We start with an antibody Fv whose heavy chain (HC) and light chain (LC) lie across strands and loops of ribosomal protein uL6 from Methanomicrobiales, with the LC also reaching a helix.

Target: MGITRRVEIPPGVDVTLEESVLTVSGPKGTLTRSMRFPQIDVTLEDGELVVSTTSDKKRFLAMSGTLEALAKSMIQGVAEGYEYRMKVVYSHFPIQLKLQGNRLEINNFLGEKQPRIAKILEGVTVKLGNDEVVLTGIDREKVGNTAANIEHATRITKRDPRVFQDGIYITERA

Starting design: VH: EVTLKESGPALVKPTQTLTLTCTFSGFSLSTPPVFVGWIRQPPGKALEWLANIYRRDFKNYNPSLKNRLTISKDTSKNQVVLTMTNMDPVDTATYYCARTIGAFAAVWGQGTMVTVSS VL: DIQMTQSPSSLSASVGDRVTITCLASEDVSQPLAWYQQKPGKAPKLLIYAADKLKSGVPSRFSGSGSGTDYTLTISSLQPEDFATYYCQQSYLQSYTFGGGTKVEIK

This is the structural model for those sequences.
Amino acid sequence: MGITRRVEIPPGVDVTLEESVLTVSGPKGTLTRSMRFPQIDVTLEDGELVVSTTSDKKRFLAMSGTLEALAKSMIQGVAEGYEYRMKVVYSHFPIQLKLQGNRLEINNFLGEKQPRIAKILEGVTVKLGNDEVVLTGIDREKVGNTAANIEHATRITKRDPRVFQDGIYITERA
Amino acid sequence: EVTLKESGPALVKPTQTLTLTCTFSGFSLSTPPVFVGWIRQPPGKALEWLANIYRRDFKNYNPSLKNRLTISKDTSKNQVVLTMTNMDPVDTATYYCARTIGAFAAVWGQGTMVTVSS
Amino acid sequence: DIQMTQSPSSLSASVGDRVTITCLASEDVSQPLAWYQQKPGKAPKLLIYAADKLKSGVPSRFSGSGSGTDYTLTISSLQPEDFATYYCQQSYLQSYTFGGGTKVEIK
């Protein structure tokens, strides 16, 4: 009973597993995560990462899938990286963006005098274009959470959202 | 048993270049995975990471010191070498090399004290 | 860079006391957090890795806990050999940062 899940390791990516700590290295960098979970075994076999459980309980079967997905995302991140593209949308008040260390200042949002602030997480690179924000990084979660921080910083709470659609929105994920 | 030993000068003059060597026993640098880092500790102060070298010669440096540091390995001699340029009295510290497992310094050398003074 | 704030900077305790040391990261460090023990004149020694995993050969009175930004090292019953300085360390994206250290002293 149980299940076995296998993740192929592409050329140019190195994987080590020591004490249930997975280290994945590739052209774009290195990621490290603990893969320890009760009832779930993670091993390296013949160029594959193997995630298995002998349990047939739903939570262990589901967690084995979660760990498989995490390993795949780490491999893709260090091999190719992740890219999110966001579009700056405004009607009347042009949004002005400024990078300040680990923060994105969002000025003149709906004419507001105080800037809206979004935290840029470690490892995430932000490039500002003409009404576009491009996020890149090797850690899928950090890239996604940075994009979410930017979307949430421009959330409209005091005005009718059917009329005011200004904001910064994710348009592509790669 | 895995051991590491730091070697280099005990005294360096300001502006000189420090070269430290980490020599291994109990494992081979030709057998992956081999990850080695350098850490220093000024007297009475906290630990400060300097540099790491990984398989496939991936390297990371402390950003505040990046322009002064070079790390390399010599697999034929089981050695990792750290070079630090333009030494200053504030660089006086005990310098450690360590074998890292993933992201953790699992085995440390005994350390070597380097004093920078005229 | 991710900053590590370790507290307290020092503490006095008696043999048998429960001791708790904390580290706060400026950002979620995604679990690669370690704890080291250092005795005077000696190199540091790894105690805890991956936030809560005990290194082989380390006494079970040591434990680690925490996630996200908040991490804790606990010594359940302090022994004479545990008087030392303790450091936390994060290593997200191979950018290593140590806490400032906590000196554990007798009384």

All structures and binding changes here are computed, not measured. Numbering runs sequentially along each chain shown; binder residues carry HC or LC, and the rest belong to the target.

HC Arg55 and HC Arg56 form salt bridges with Asp14, HC Phe58 rests on Ser25 and Gly26, and HC Ile101 lies against Glu18. LC Glu27 pairs with Lys142, LC Tyr92 hydrogen-bonds to Asp139, and LC Lys53 sits beside Arg36. Each mutant is compared with the baseline, the best design so far.

HC I101L with LC Q31Y and LC Q94Y: a worse predicted binder. In the baseline, HC Ile101 touches Glu18, LC Gln31 grazes Ser34 and LC Gln94 rests on Thr30. The mutant cannot be placed reliably, so its contacts are unknown. The tyrosines may be too bulky, or leucine the wrong shape.

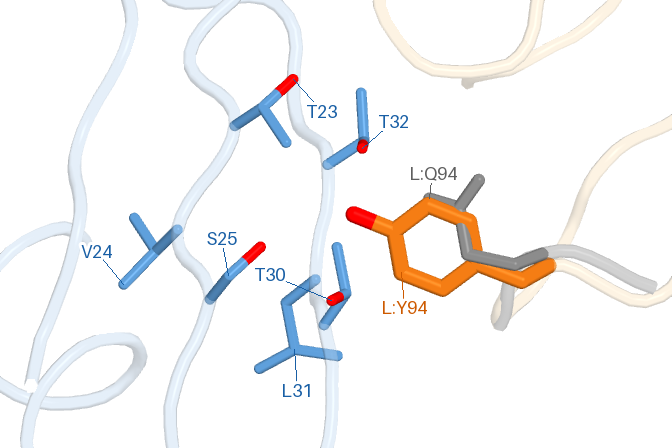
LC Q94Y overlaid on the baseline pose near Thr30 and Thr32, with the old side chain gray, the new one orange and target residues blue. Only one of the repeated predictions is pictured each time, with dashes for its possible hydrogen bonds; the text goes by what most predictions agree on, which may be fewer bonds.

Within the binder, the HC R55L and HC I101L changes decrease its predicted affinity for the target. Again no dependable pose emerges. Leucine cannot replace the salt bridge from HC Arg55 to Asp14, a plausible cost, though the mutation beside Glu18 may contribute.

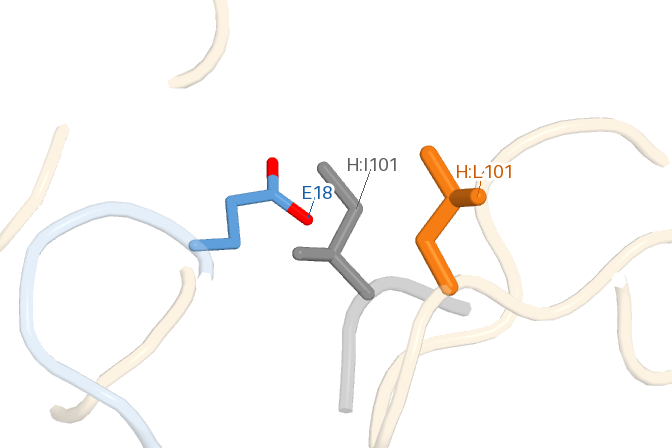
HC I101L beside target Glu18.

With HC R55N, HC R56Y and LC S30N, this binder is expected to grip the target worse. Both arginines facing Asp14 become neutral, and the serine against Arg33 grows. The new geometry is uncertain, but lost charge pairing is a reasonable explanation.

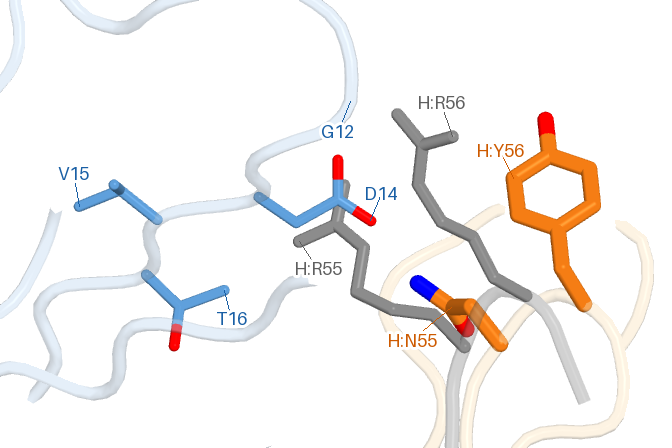
HC R55N and HC R56Y overlaid on the baseline pose around Asp14 and Thr16.

HC P33H and LC K53H likely make the binder far tighter than the baseline. HC His33 only brushes Thr16 and Glu18, as proline did. LC Lys53 held a positive charge near Arg36; the mostly neutral histidine keeps that packing and hydrogen-bonds to Ser34. Elsewhere, HC Arg99 gains a salt bridge to Glu18, HC Tyr54 meets Thr30 and HC Ile101 reaches Val21. Relief of repulsion could explain the gain, although neither mutation is tested alone. Both enter the baseline.

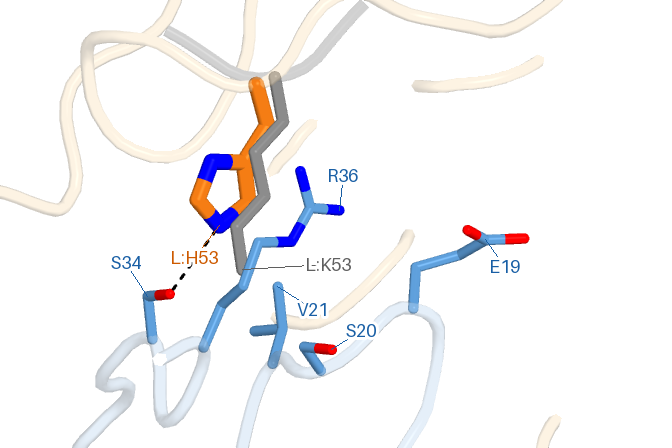
LC K53H with target Ser34 and Arg36.

Adding HC H33Y and HC G102Y to the binder should make binding much weaker. HC His33 skims Thr16 and Glu18, and HC Gly102 skims Thr23 and Thr32, but light contact need not mean spare room. With no trustworthy pose, we can only suspect that the rings crowd the interface or that the loop needs glycine's flexibility.

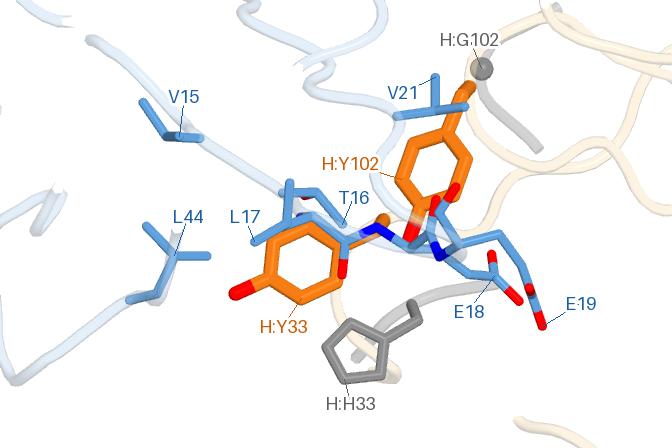
HC H33Y and HC G102Y overlaid on the baseline pose near Thr16, Glu18 and Val21.

HC F58N with LC Y92F: a far worse binder in the prediction. HC Asn58 stays against Ser25 and Gly26 and adds hydrogen bonds to Asp14 and the backbones of Gly12 and Ser25, yet HC Arg55 loses its salt bridge to Asp14. LC Phe92 still lies against Asp139 and Lys142 but lacks the hydroxyl that bonded to Asp139. Notice that new hydrogen bonds need not repay what is lost around them.

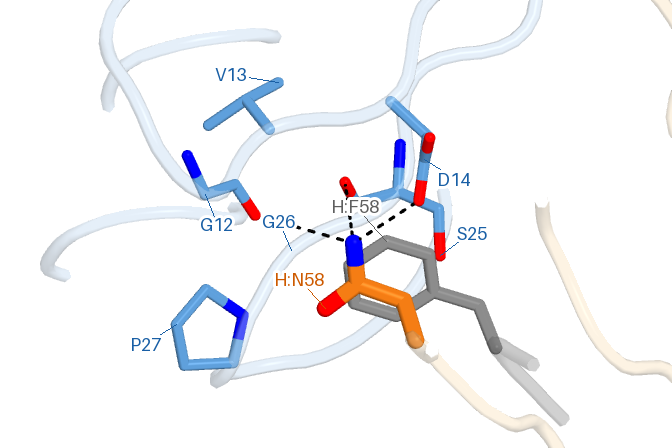
HC F58N among target Gly12, Asp14, Ser25 and Gly26.

The HC R99K, HC I101D and LC D28Q changes sharply decrease the binder's computed affinity. No reliable pose results. In the baseline, HC Arg99 pairs with Glu18, HC Ile101 covers Glu18, Glu19 and Val21, and the LC Asp28 backbone bonds to Lys142. An aspartate beside those glutamates probably trades packing for repulsion, and lysine may not reproduce arginine's pairing geometry.

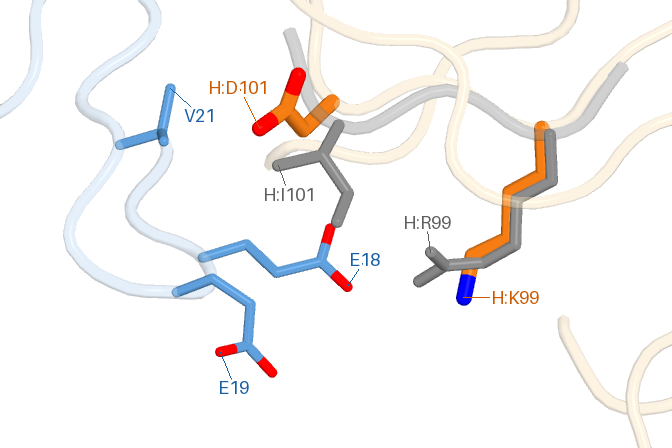
HC R99K and HC I101D overlaid on the baseline pose by Glu18, Glu19 and Val21.

With HC I101L and LC H53K, this binder is predicted to grip the target far worse. Its placement is uncertain, but restoring lysine presumably gives up the Ser34 hydrogen bond and revives the repulsion with Arg36. Leucine also shifts the branch point of the side chain facing Glu18, Glu19 and Val21. HC I101L keeps appearing in weaker mutants, though never alone.

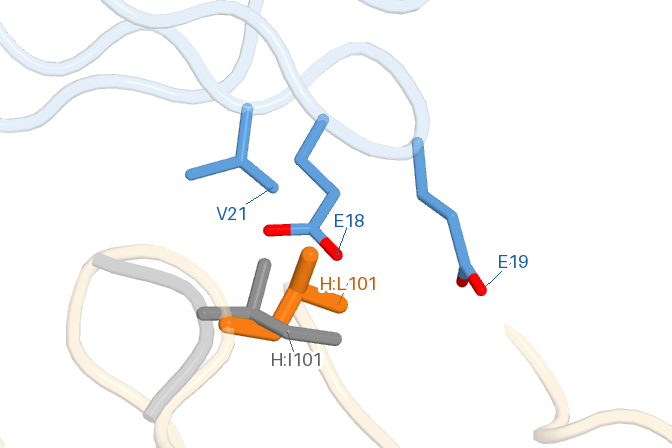
HC I101L with target Glu18, Glu19 and Val21.

HC R55L and HC R56N likely make the binder far looser than the baseline. Both arginines pair with Asp14, and HC Arg56 also bonds to the Val13 backbone. The mutant has no convincing pose, which fits the idea that this patch needs positive charge.

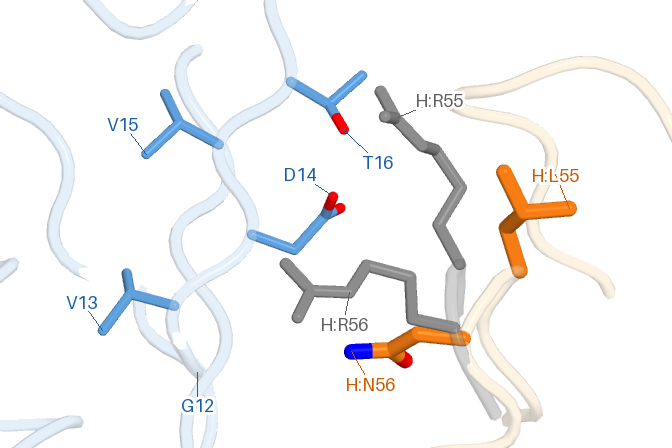
HC R55L and HC R56N overlaid on the baseline pose near Val13 and Asp14.

Adding HC H33P, LC P32N and LC L93T should make binding tighter. The restored HC Pro33 rests on Thr16, so histidine is evidently dispensable there. LC Pro32 hardly reached Thr32, whereas asparagine lies against Arg33 and hydrogen-bonds to the Ser34 backbone. LC Thr93 touches Glu122, as leucine did. The LC Tyr92 backbone gains a bond to Arg33, while LC His53 loses its bond to Ser34 and LC Asp28 nears the like-charged Glu141. The new polar contacts may outweigh these costs. All three mutations carry forward.

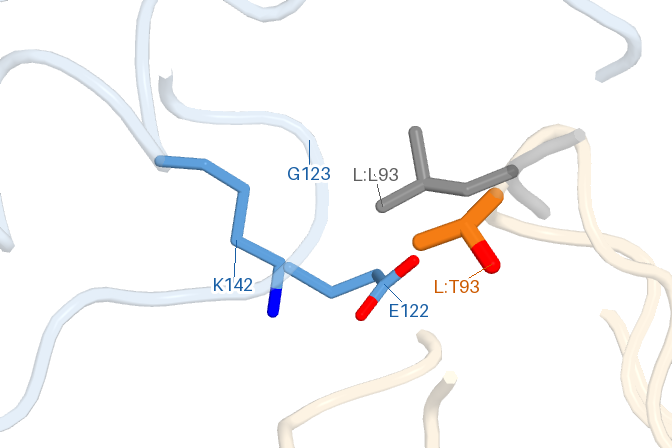
LC L93T near target Glu122, Gly123 and Lys142.

HC R99P with LC E27Y: a much worse predicted binder. The mutations remove the charges that paired with Glu18 and Lys142, respectively; LC Glu27 also bonded to the Glu122 backbone. Proline may distort its loop too, but without a credible pose these explanations remain inferences.

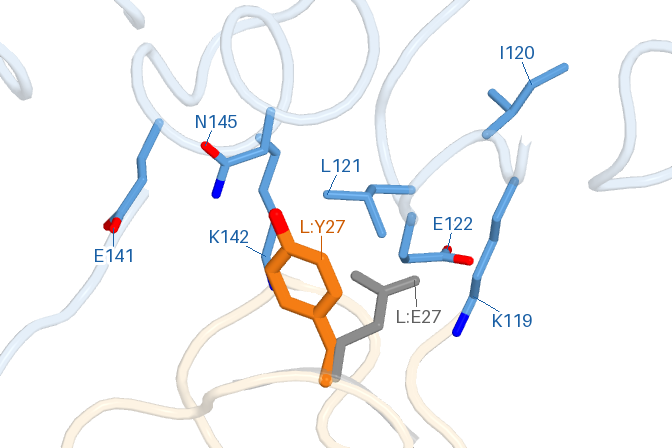
LC E27Y overlaid on the baseline pose near Leu121, Glu122 and Lys142.

Within the binder, HC R56N and LC Y92N greatly decrease the modelled affinity. The complex is again too uncertain to read. Asparagine lacks the charge HC Arg56 offered Asp14, and is probably too short to replace LC Tyr92, which lay across Arg33, Asp139 and Lys142 and hydrogen-bonded to Asp139.

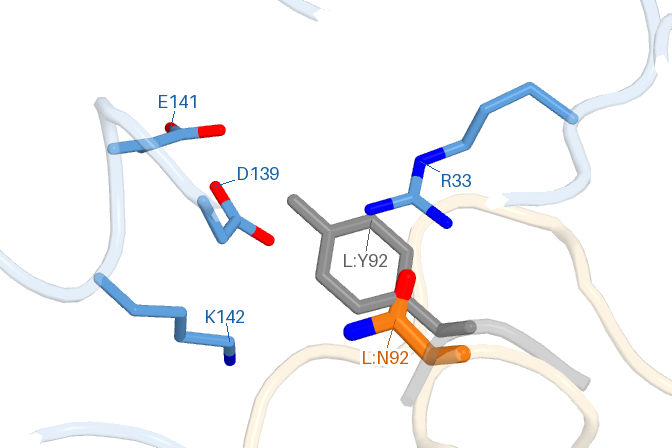
LC Y92N overlaid on the baseline pose among Arg33, Asp139 and Lys142.

With HC A103T and LC Y96Q, this binder is expected to grip the target better. Both old residues only grazed Thr32. Now the larger HC Thr103 settles against it, while LC Gln96 makes no lasting target contact. The LC Ser30 backbone bonds to Arg33 and LC His53 regains Ser34, although LC Asn32 lets go of both and LC Tyr49 loses its hydrogen bond to Glu19. A closer fit around Thr32 may be the benefit. Both mutations join the baseline.

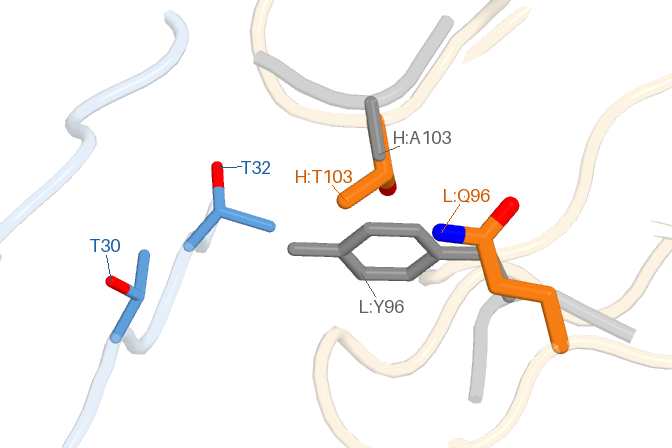
HC A103T and LC Y96Q with target Thr30 and Thr32.

LC D28F and LC T93D likely make the binder neither tighter nor looser. LC Phe28 replaces an acid near Glu141 with packing against Leu121, Glu141 and Asn145. LC Thr93, which in this baseline lies along Thr30 to Thr32 and bonds to the Thr30 backbone, becomes an aspartate that pairs with Lys142 but approaches acidic Glu122. LC Glu27 loses its own bridge to Lys142, and HC Thr103 leaves Thr32. Gains and losses appear to cancel, and the baseline stays.

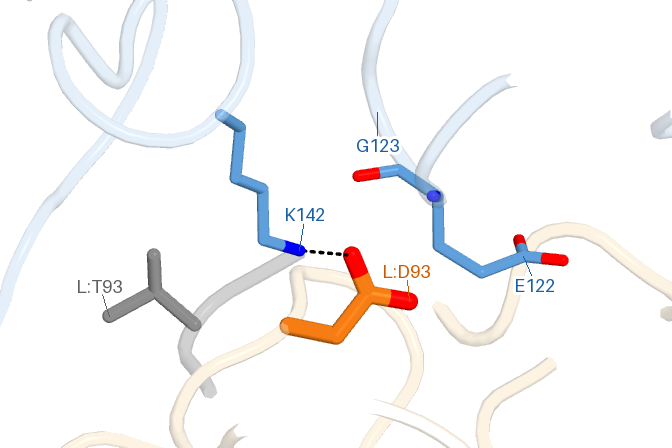
LC T93D near Glu122 and Lys142, with the baseline binder overlaid on the mutant's pose.

The best design of the series differs from the start by HC A103T, LC P32N, LC K53H, LC L93T and LC Y96Q. It is predicted to bind far better, with a confidently modelled interface.

Final design: VH: EVTLKESGPALVKPTQTLTLTCTFSGFSLSTPPVFVGWIRQPPGKALEWLANIYRRDFKNYNPSLKNRLTISKDTSKNQVVLTMTNMDPVDTATYYCARTIGTFAAVWGQGTMVTVSS VL: DIQMTQSPSSLSASVGDRVTITCLASEDVSQNLAWYQQKPGKAPKLLIYAADHLKSGVPSRFSGSGSGTDYTLTISSLQPEDFATYYCQQSYTQSQTFGGGTKVEIK

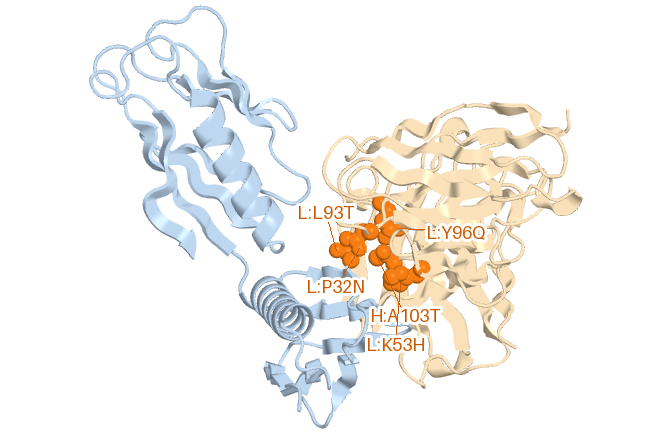
The final complex, target pale blue and binder pale orange, with side chains that differ from the start as orange spheres.

What does this target want? The predictions favor complementary charges: arginines at HC 55 and HC 56 for Asp14, arginine at HC 99 for Glu18, and glutamate at LC 27 for Lys142. They favor phenylalanine at HC 58 over Ser25 and Gly26, isoleucine at HC 101 against Val21, and tyrosine at LC 92, whose hydroxyl reaches Asp139. Histidine at LC 53 suits Ser34 and Arg36, and compact threonines at HC 103 and LC 93 suit the strand around Thr32. Because the mutations come in groups, each preference is an inference. On that basis, avoid lysine beside Arg36, an acid facing Glu18 and Glu19, paired bulky rings at HC 33 and HC 102, and neutral replacements for the salt-bridging residues.